Engineer: We're looking at a nanobody against a bacterial ThiamineS protein, possibly just one domain of it. Residues are counted straight along each chain, not by an antibody numbering scheme.
Target sequence: MDVLIPTPLHSYTGSPRVQAHGETLSGLLDDLDRQFPGIRFRIVDEQNRMRPNMRCFVNNAAVFDLGLPLKESDEVVIVQALSGG
Starting nanobody: QVQLVESGGGLVQAGDSLTLSCAASGRALSEYQFGWFRQHPGKEREFVASILLRDGRTYYADSVKGRFTISRDDVKNMVYLQMNSLKPEDTAVYYCAAVRLRRYGGYPSYDEYWGQGTQVTVSS

Modelled complex:
């Protein structure tokens, strides 16, 4: 499935868009980390909580449950907010 | 801007039911996805339930699945959390949240707003 990568993480991927696979959002993040070691930790912490400045959207819907089932036709958008003012 | 106000919290006994309400006001409310989160004492906020825009699909944390139901009244701009079969571990401050993905010029961002929370206490 298509995954849109936020600009601060392009140092991992080298591209704004990548292909990744997973039966769940958690599995997708594991696949991303296999391809781009370290990227999962930028998105979630060791308790699988989304970092405060990170959000994932699946087909434009915000997803907070990493167990969300995914389809290969889904579009995943990872967004990082800038902290501070 | 979006403002969210939770209500309906209180002290109940295990096995009881409780309905939380979230009154939403502001602009473009129809563009926002709403959800409920909770924060146990000394812990980070955790996801409880969410309802998607327009298609009405609902998502629940495993710990509340089958006991809690999220719903939305688009006419009144209200979001509800029906909590059944309450347990002491459901004790937390419950927060309503609104989130919108923004795809502006290929630079995705998001808007996010939170209520102040309402306390739910479940005694055994």
């Amino acid at each position: 499935m298509d995954v849109l990568i936020p600009t601060p993480l392009h140092s991992y991927t080298g591209s704004p868009r990548v292909q990744a696979h997973g039966e769940t959002l958690s599995g997708l993040l594991d696949d991303l980390d296999r391809q781009f070691p370290g990227i999962r930790f930028r998105i979630v912490d060791e308790q699988n909580r989304m970092r405060p400045n990170m959000r994932c959207f699946v087909n434009n819907a915000a997803v907070f449950d990493l167990g969300l089932p995914l389809k290969e036709s889904d579009e995943v958008v990872i967004v990082q907010a800038l902290s501070g003012g | 801007q979006v403002q969210l106000v939770e209500s309906g919290g209180g002290l109940v006994q295990a096995g009881d039911s409780l309905t939380l309400s979230c009154a939403a006001s502001g602009r473009a409310l129809s563009e926002y996805q709403f959800g409920w989160f909770r924060q146990h004492p000394g812990k980070e906020r955790e996801f409880v339930a969410s309802i998607l825009l327009r298609d009405g699909r609902t998502y629940y944390a495993d710990s509340v699945k089958g006991r809690f139901t999220i719903s939305r009244d688009d006419v009144k701009n209200m979001v509800y959390l029906q909590m059944n079969s309450l347990k002491p571990e459901d004790t937390a401050v419950y927060y309503c949240a609104a989130v919108r993905l923004r795809r502006y010029g290929g630079y995705p961002s998001y808007d996010e707003y939170w209520g102040q929370g309402t306390q739910v206490t479940v005694s055994s």
How does the starting design sit?

Analyst: Mostly on strands and loops of the target, led by CDR3. The binder's Val99 and Leu101 lie against target Phe57, with Ala62 and Asn60 alongside. Tyr110 covers Arg55, Phe57, Val79 and Ala81, while Pro108 touches Leu4 and Val77. Two salt bridges frame this: binder Arg103 with target Glu75, and binder Glu112 with target Arg55. Arg103 also hydrogen-bonds Asn60. Elsewhere, Gln33 in CDR1 contacts Ala62 and hydrogen-bonds its backbone, Tyr59 in CDR2 meets Leu68, and framework Phe37 and Phe47 rest on Phe64. All these structures are computed, and with nothing measured in a lab, each effect is called from how a structure prediction model scores the interface.

Engineer: Take the first design: p.Gln33Gly in CDR1, p.Tyr59Phe in CDR2, and p.Tyr110Thr and p.Glu112Lys in CDR3. What happens?

Analyst: It underperforms the baseline in silico by a wide margin, so the starting design stays. The model no longer places any of the four new residues reliably, so there are no new contacts to read. What is at stake is Gln33's hydrogen bond, the broad Tyr110 contact and Glu112's salt bridge. Lysine at 112 would put a positive charge near target Arg55, a likely contributor, but the four changes can't be separated.

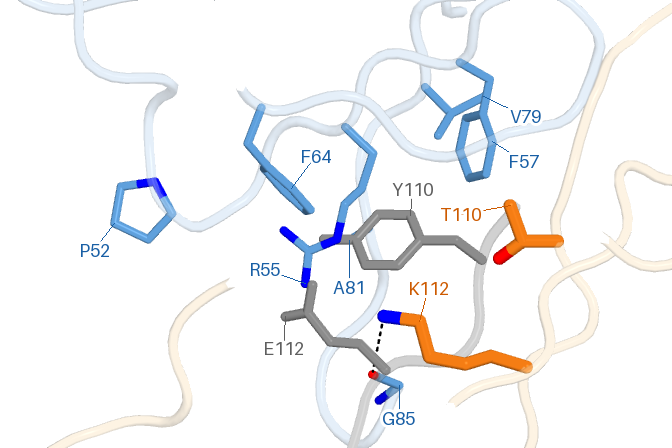
Close-up of p.Tyr110Thr and p.Glu112Lys near target Arg55, Phe57 and Val79, with the old side chains gray, the new ones orange and the target's residues blue. Here and below, any dashes link polar atoms that lie close in one sampled model; a bond that most other predictions lack is treated as absent in the text.

Engineer: Next, a single change in CDR3: p.Val99Tyr.

Analyst: This one is predicted to bind worse, and the baseline holds. Val99 touches target Phe57 and Ala62; Tyr99 keeps Ala62 but trades Phe57 for Phe64. The likely reason is size: the bulkier ring doesn't fit where valine does.

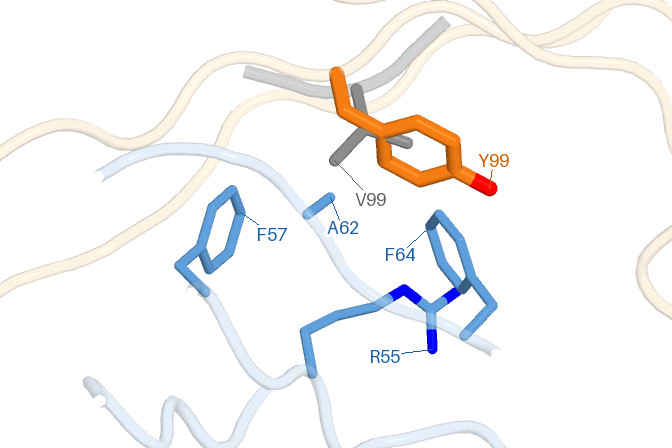
Close-up of p.Val99Tyr with target Arg55, Phe57, Ala62 and Phe64.

Engineer: And p.Arg100Gly with p.Pro108Val, both in CDR3?

Analyst: The modelled interface deteriorates, so neither change is kept. Residue 100 only grazes target Phe57 before and after. Pro108 rests on Leu4 and Val77, whereas Val108 keeps only Leu4. That lost contact may matter, though glycine could also loosen the loop, and the design can't tell the two apart.

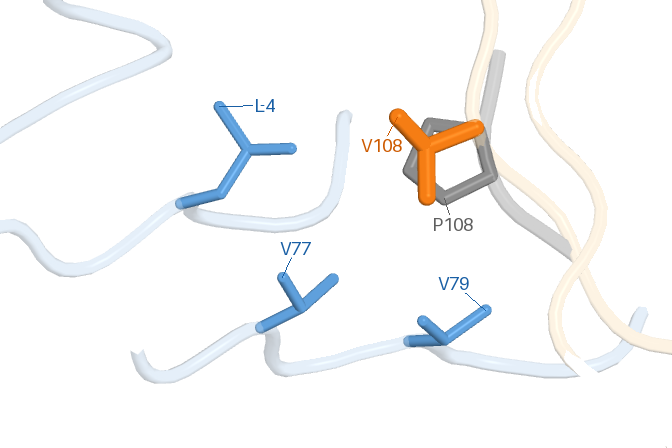
Close-up of p.Pro108Val with target Leu4, Val77 and Val79.

Engineer: Now p.Leu101Ile together with p.Tyr107Glu, again in CDR3.

Analyst: This pair is predicted to strengthen binding, and both changes enter the baseline. Ile101 keeps Leu101's contacts with target Phe57 and Asn60 and adds Val77. Tyr107 has no steady contact, but Glu107 reaches Pro6 and Thr7, hydrogen-bonding both the side chain and the backbone of Thr7. A polar acid plausibly suits that threonine, but the gain belongs to the pair.

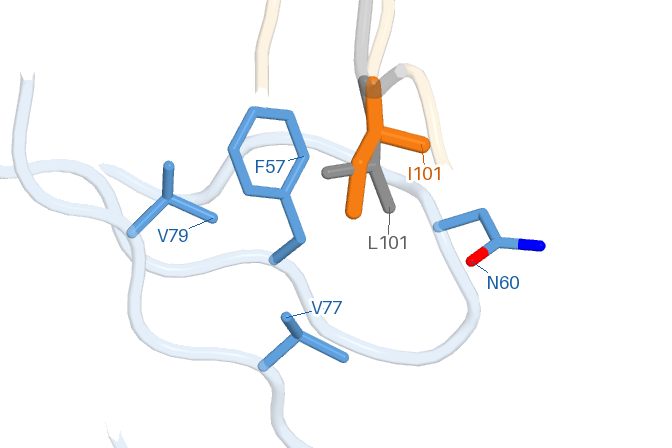
Close-up of p.Leu101Ile with target Phe57, Asn60, Val77 and Val79.

Engineer: Back to position 99, with p.Val99Ile alone.

Analyst: It outperforms the baseline in silico and is carried forward. Ile99 keeps valine's contacts with target Phe57 and Ala62 and adds Arg55. Since nothing else changes, the predicted gain is isoleucine's own, probably from slightly more greasy surface without a bulky ring.

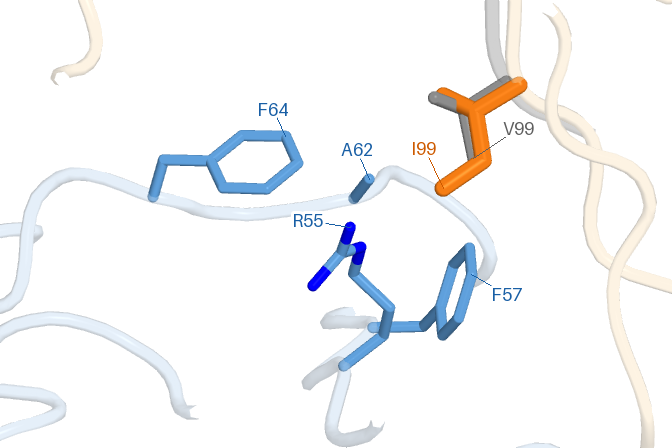
Close-up of p.Val99Ile with target Arg55, Phe57, Ala62 and Phe64.

Engineer: Then four at once: p.Leu52Tyr in CDR2, and p.Ile99Phe, p.Arg103Gln and p.Glu107Pro in CDR3.

Analyst: A large predicted loss; the baseline is unchanged. Tyr52 still touches target Ala61, as Leu52 does. Phe99, however, gives up Arg55 and Phe57 for Phe64, Gln103 loses the hydrogen bond to Asn60 and the salt bridge to Glu75, and Pro107 loses Thr7. Glutamine has no charge to pair with Glu75, which probably hurts, but the blame is shared.

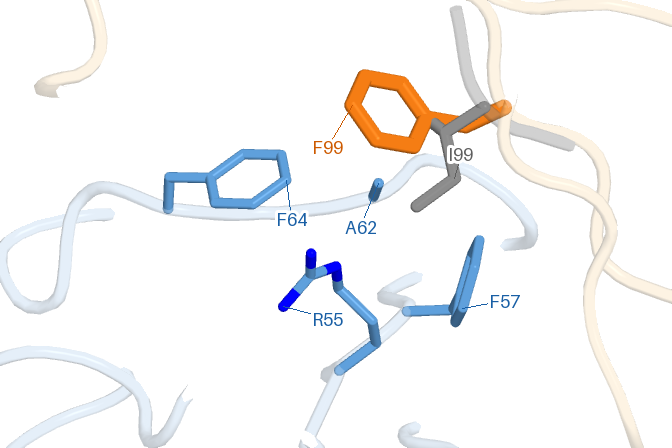
Close-up of p.Ile99Phe with target Arg55, Phe57, Ala62 and Phe64.

Engineer: How about p.Ile99Met, p.Glu107Tyr, p.Pro108Tyr and p.Tyr110Phe, all in CDR3?

Analyst: It is predicted to bind far worse, and is dropped. Met99 leaves target Arg55, Phe57 and Ala62 for Phe64, and Tyr107 has no steady contact where Glu107 holds Thr7. Tyr108 keeps Val77 and adds Leu4, while Phe110 retains all of Tyr110's contacts. The losses at 99 and 107 look the likelier cause, but this design can't settle it.

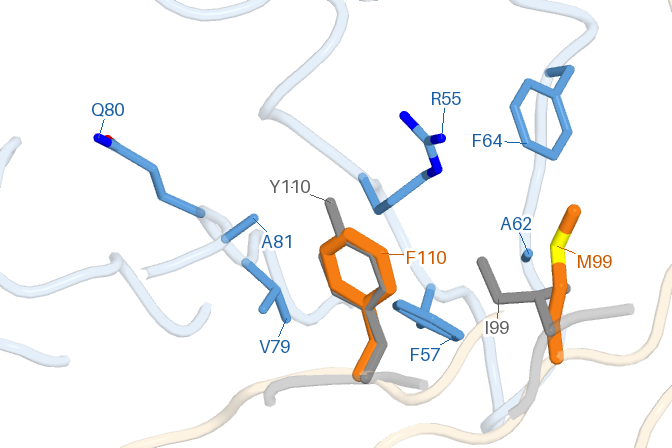
Close-up of p.Tyr110Phe and p.Ile99Met near target Arg55, Phe57, Ala62 and Phe64.

Engineer: Another CDR3 set: p.Arg103Tyr, p.Glu107Lys, p.Ser109Tyr and p.Glu112Tyr.

Analyst: The modelled interface deteriorates sharply, and the baseline stands. Tyr103 merely brushes target Asn60 and Val77, Lys107 has only a faint touch on Thr7, and Tyr112 moves to Phe64, with a backbone-to-backbone hydrogen bond to Gly85. Position 109 grazes Val79 either way. Both salt bridges, to Glu75 and Arg55, are gone, a plausible reason for so large a drop.

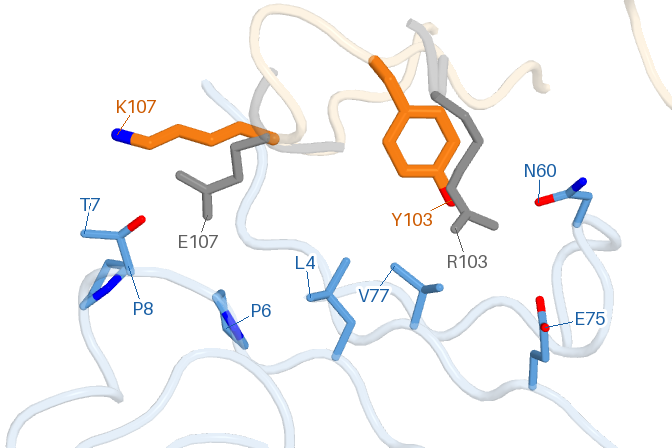
Close-up of p.Arg103Tyr and p.Glu107Lys near target Thr7, Asn60, Glu75 and Val77.

Engineer: A quieter one, p.Leu52Thr in CDR2.

Analyst: No real change is predicted, so the baseline keeps leucine. Leu52 lies against target Ala61; Thr52 hardly reaches it. The contact is probably too small to count for much.

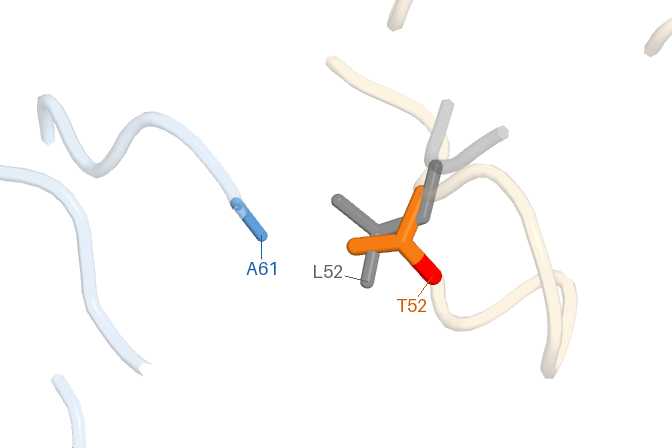
Close-up of p.Leu52Thr with target Ala61.

Engineer: Now p.Ala28Thr and p.Glu31Asp in CDR1, with p.Leu53Trp and p.Asp55Gly in CDR2.

Analyst: Together they are predicted to bind better, and all four join the baseline. Only position 53 gains a contact of its own: Leu53 has none, while Trp53 covers target Asn60 and Ala61. Framework Phe47 also picks up Asp65. Tryptophan's large surface is the likeliest source, but it isn't tested alone, and the other three show no steady contact before or after.

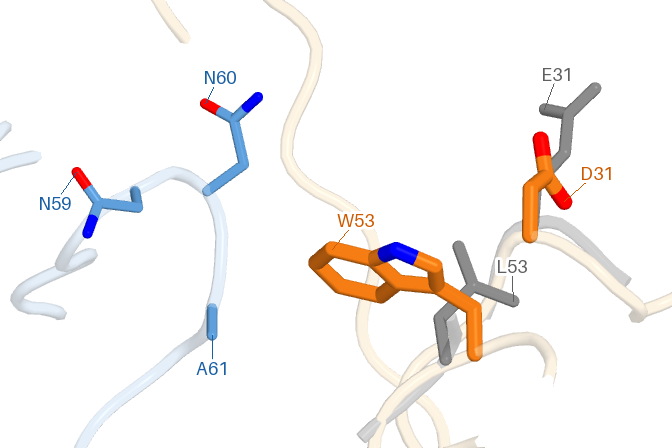
Close-up of p.Leu53Trp and p.Glu31Asp near target Asn59, Asn60 and Ala61.

Engineer: On that background, p.Leu52Gly and p.Tyr59Gln in CDR2, plus p.Ile101Val and p.Glu112Val in CDR3?

Analyst: It underperforms badly in silico, and none are kept. Gln59 swaps target Leu68 for Val63 and hydrogen-bonds the backbone of Ala62, Phe64 and Asp65. Against that, Gly52 loses Ala61, Val101 loses Val77, and Val112 loses Arg55. Valine can't form a salt bridge, so 112 is a natural suspect, though not a proven one. New hydrogen bonds don't rescue the design.

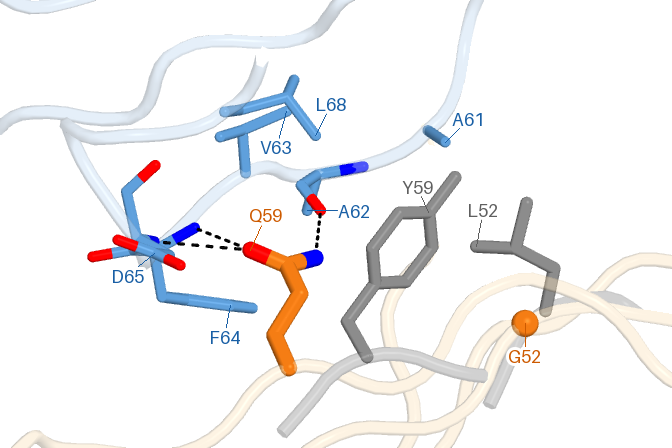
Close-up of p.Tyr59Gln and p.Leu52Gly near target Ala61, Ala62, Phe64 and Leu68.

Engineer: And p.Glu107Tyr with p.Glu112Tyr, in CDR3?

Analyst: Binding is predicted to weaken greatly, so both glutamates remain. Tyr107 just skims target Thr7, without Glu107's hydrogen bonds, and Tyr112 finds no steady contact in place of the salt bridge to Arg55. Tyrosine carries no negative charge to replace either acid, which fits the loss.

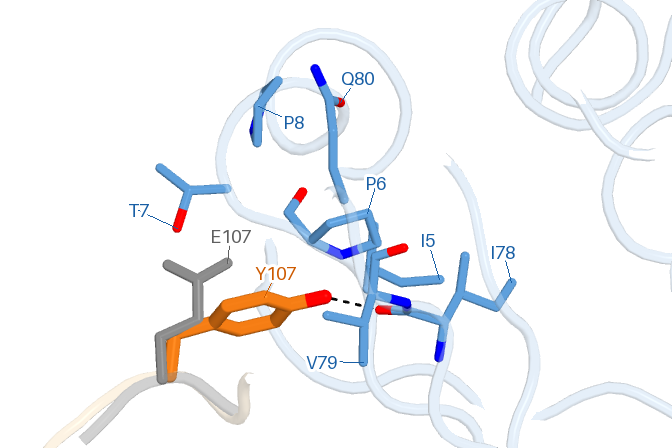
Close-up of p.Glu107Tyr with target Pro6, Thr7, Pro8 and Ile78.

Engineer: What about p.Leu52Asn in CDR2 with p.Tyr104Asp, p.Glu107Tyr and p.Tyr110Phe in CDR3?

Analyst: A predicted loss, and the baseline holds. Here Tyr107 finds plenty: it touches target Leu4, Ile5 and Pro6 and hydrogen-bonds the backbone of Leu4, Ile5 and Ile78. Phe110 keeps Tyr110's contacts, Asn52 barely meets Ala61, and position 104 touches nothing steadily. The contacts don't clearly explain the result; losing Glu107's bonds to Thr7 may outweigh the new ones.

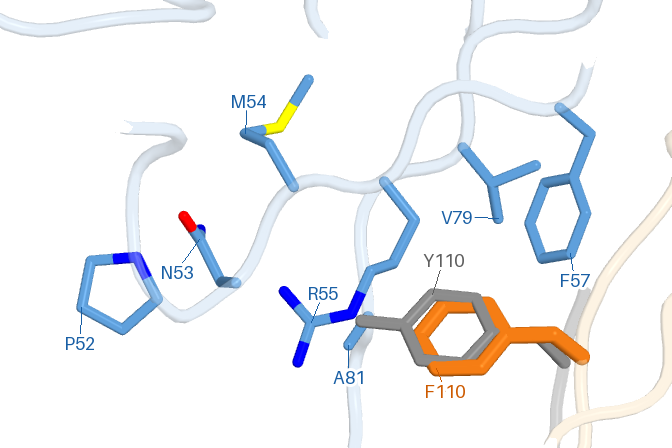
Close-up of p.Tyr110Phe with target Arg55, Phe57, Val79 and Ala81.

Engineer: Next, p.Gln33Ile in CDR1 with p.Glu107His in CDR3.

Analyst: It is predicted to bind much worse, and is set aside. Ile33 still touches target Ala62 but loses Ala61 and the hydrogen bond to Ala62's backbone, which its greasy side chain cannot make. His107 has no steady contact, so Thr7 is given up too. Either loss could contribute.

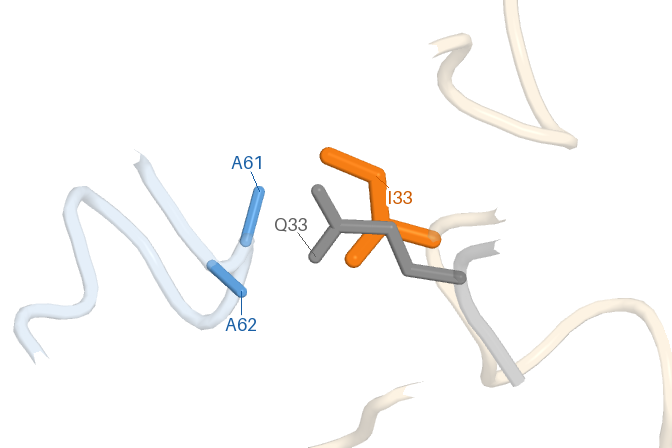
Close-up of p.Gln33Ile with target Ala61 and Ala62.

Engineer: And the CDR3 pair p.Tyr110His and p.Glu112Asp?

Analyst: A large predicted loss; the baseline stays put. Surprisingly, His110 still touches target Arg55, Phe57, Val79 and Ala81, and Asp112 still pairs with Arg55. Contacts at those positions don't explain the drop. Some vanish elsewhere, including Trp53 with Asn60, and the smaller side chains may simply fit less well.

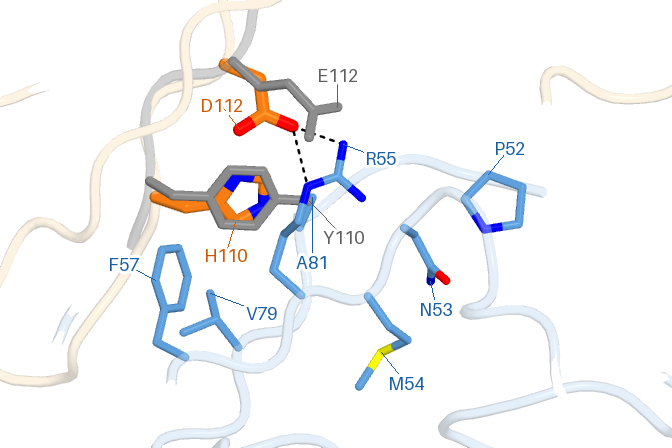
Close-up of p.Tyr110His and p.Glu112Asp near target Arg55, Phe57, Val79 and Ala81.

Engineer: Then p.Tyr59Phe in CDR2 with p.Pro108Leu in CDR3.

Analyst: The pair is predicted to weaken binding, and neither is adopted. Phe59 keeps target Leu68, and Leu108 keeps Val77 and adds Leu4. Yet Glu107 loses Pro6 and its hydrogen bond to Thr7's backbone. Replacing proline may disturb its neighbour, but that is only an inference.

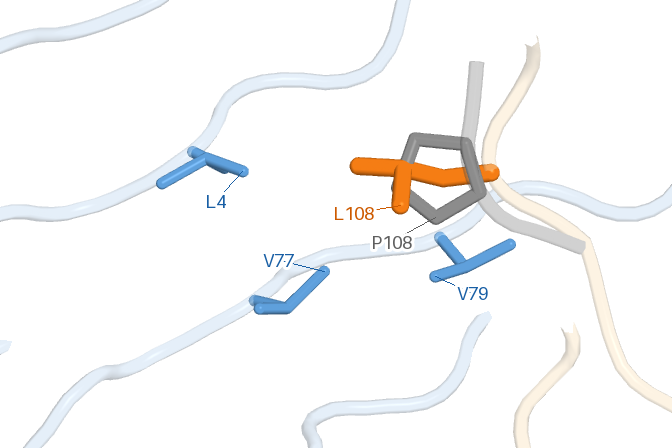
Close-up of p.Pro108Leu with target Leu4, Val77 and Val79.

Engineer: So which sequence comes out on top?

Analyst: The baseline that gained Trp53 and its three companion changes. It also carries Ile99, Ile101 and Glu107, and is predicted to bind far better than the starting design.
Best design: QVQLVESGGGLVQAGDSLTLSCAASGRTLSDYQFGWFRQHPGKEREFVASILWRGGRTYYADSVKGRFTISRDDVKNMVYLQMNSLKPEDTAVYYCAAIRIRRYGGEPSYDEYWGQGTQVTVSS

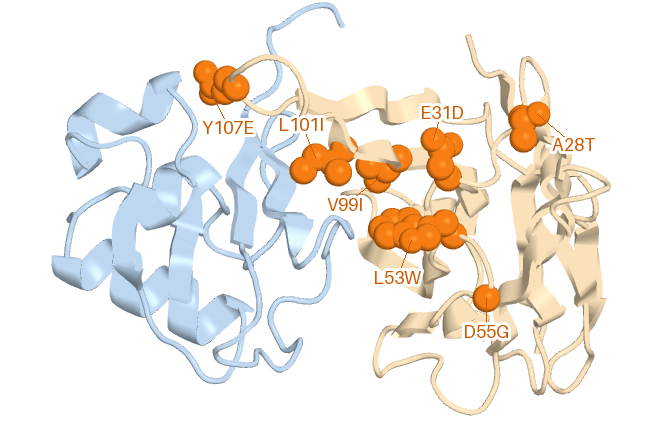
The whole final complex, with the target pale blue, the binder pale orange and the side chains that differ from the start shown as orange spheres.

Engineer: What does this target want from a binder?

Analyst: The predictions favor a compact, greasy CDR3 centre flanked by well-placed charges. Position 99 is the clearest lesson: isoleucine beats valine against target Phe57 and Ala62, and tyrosine alone does worse. Phenylalanine and methionine also appear there only in losing sets. Isoleucine at 101 looks favorable too, though it arrived alongside Glu107.

Around that centre, keep Arg103 for Glu75 and Asn60, Glu112 for Arg55, and Glu107 for Thr7. Every design replacing any of these does worse, including the one with the shorter acid at 112, but always with other changes present. Tyr110 and Pro108 deserve the same caution: their substitutes often keep the contacts, yet none appears in a winning design.

At the edge, Gln33 offers a polar group to Ala62's backbone, and Tyr59 is best left alone, on similarly shared evidence. A broad aromatic at 53 is promising over Asn60 and Ala61, while 52 tolerates threonine. Avoid bulky rings at 99 and lost or reversed charges at 103 and 112, and don't assume that more contacts mean a better predicted binder.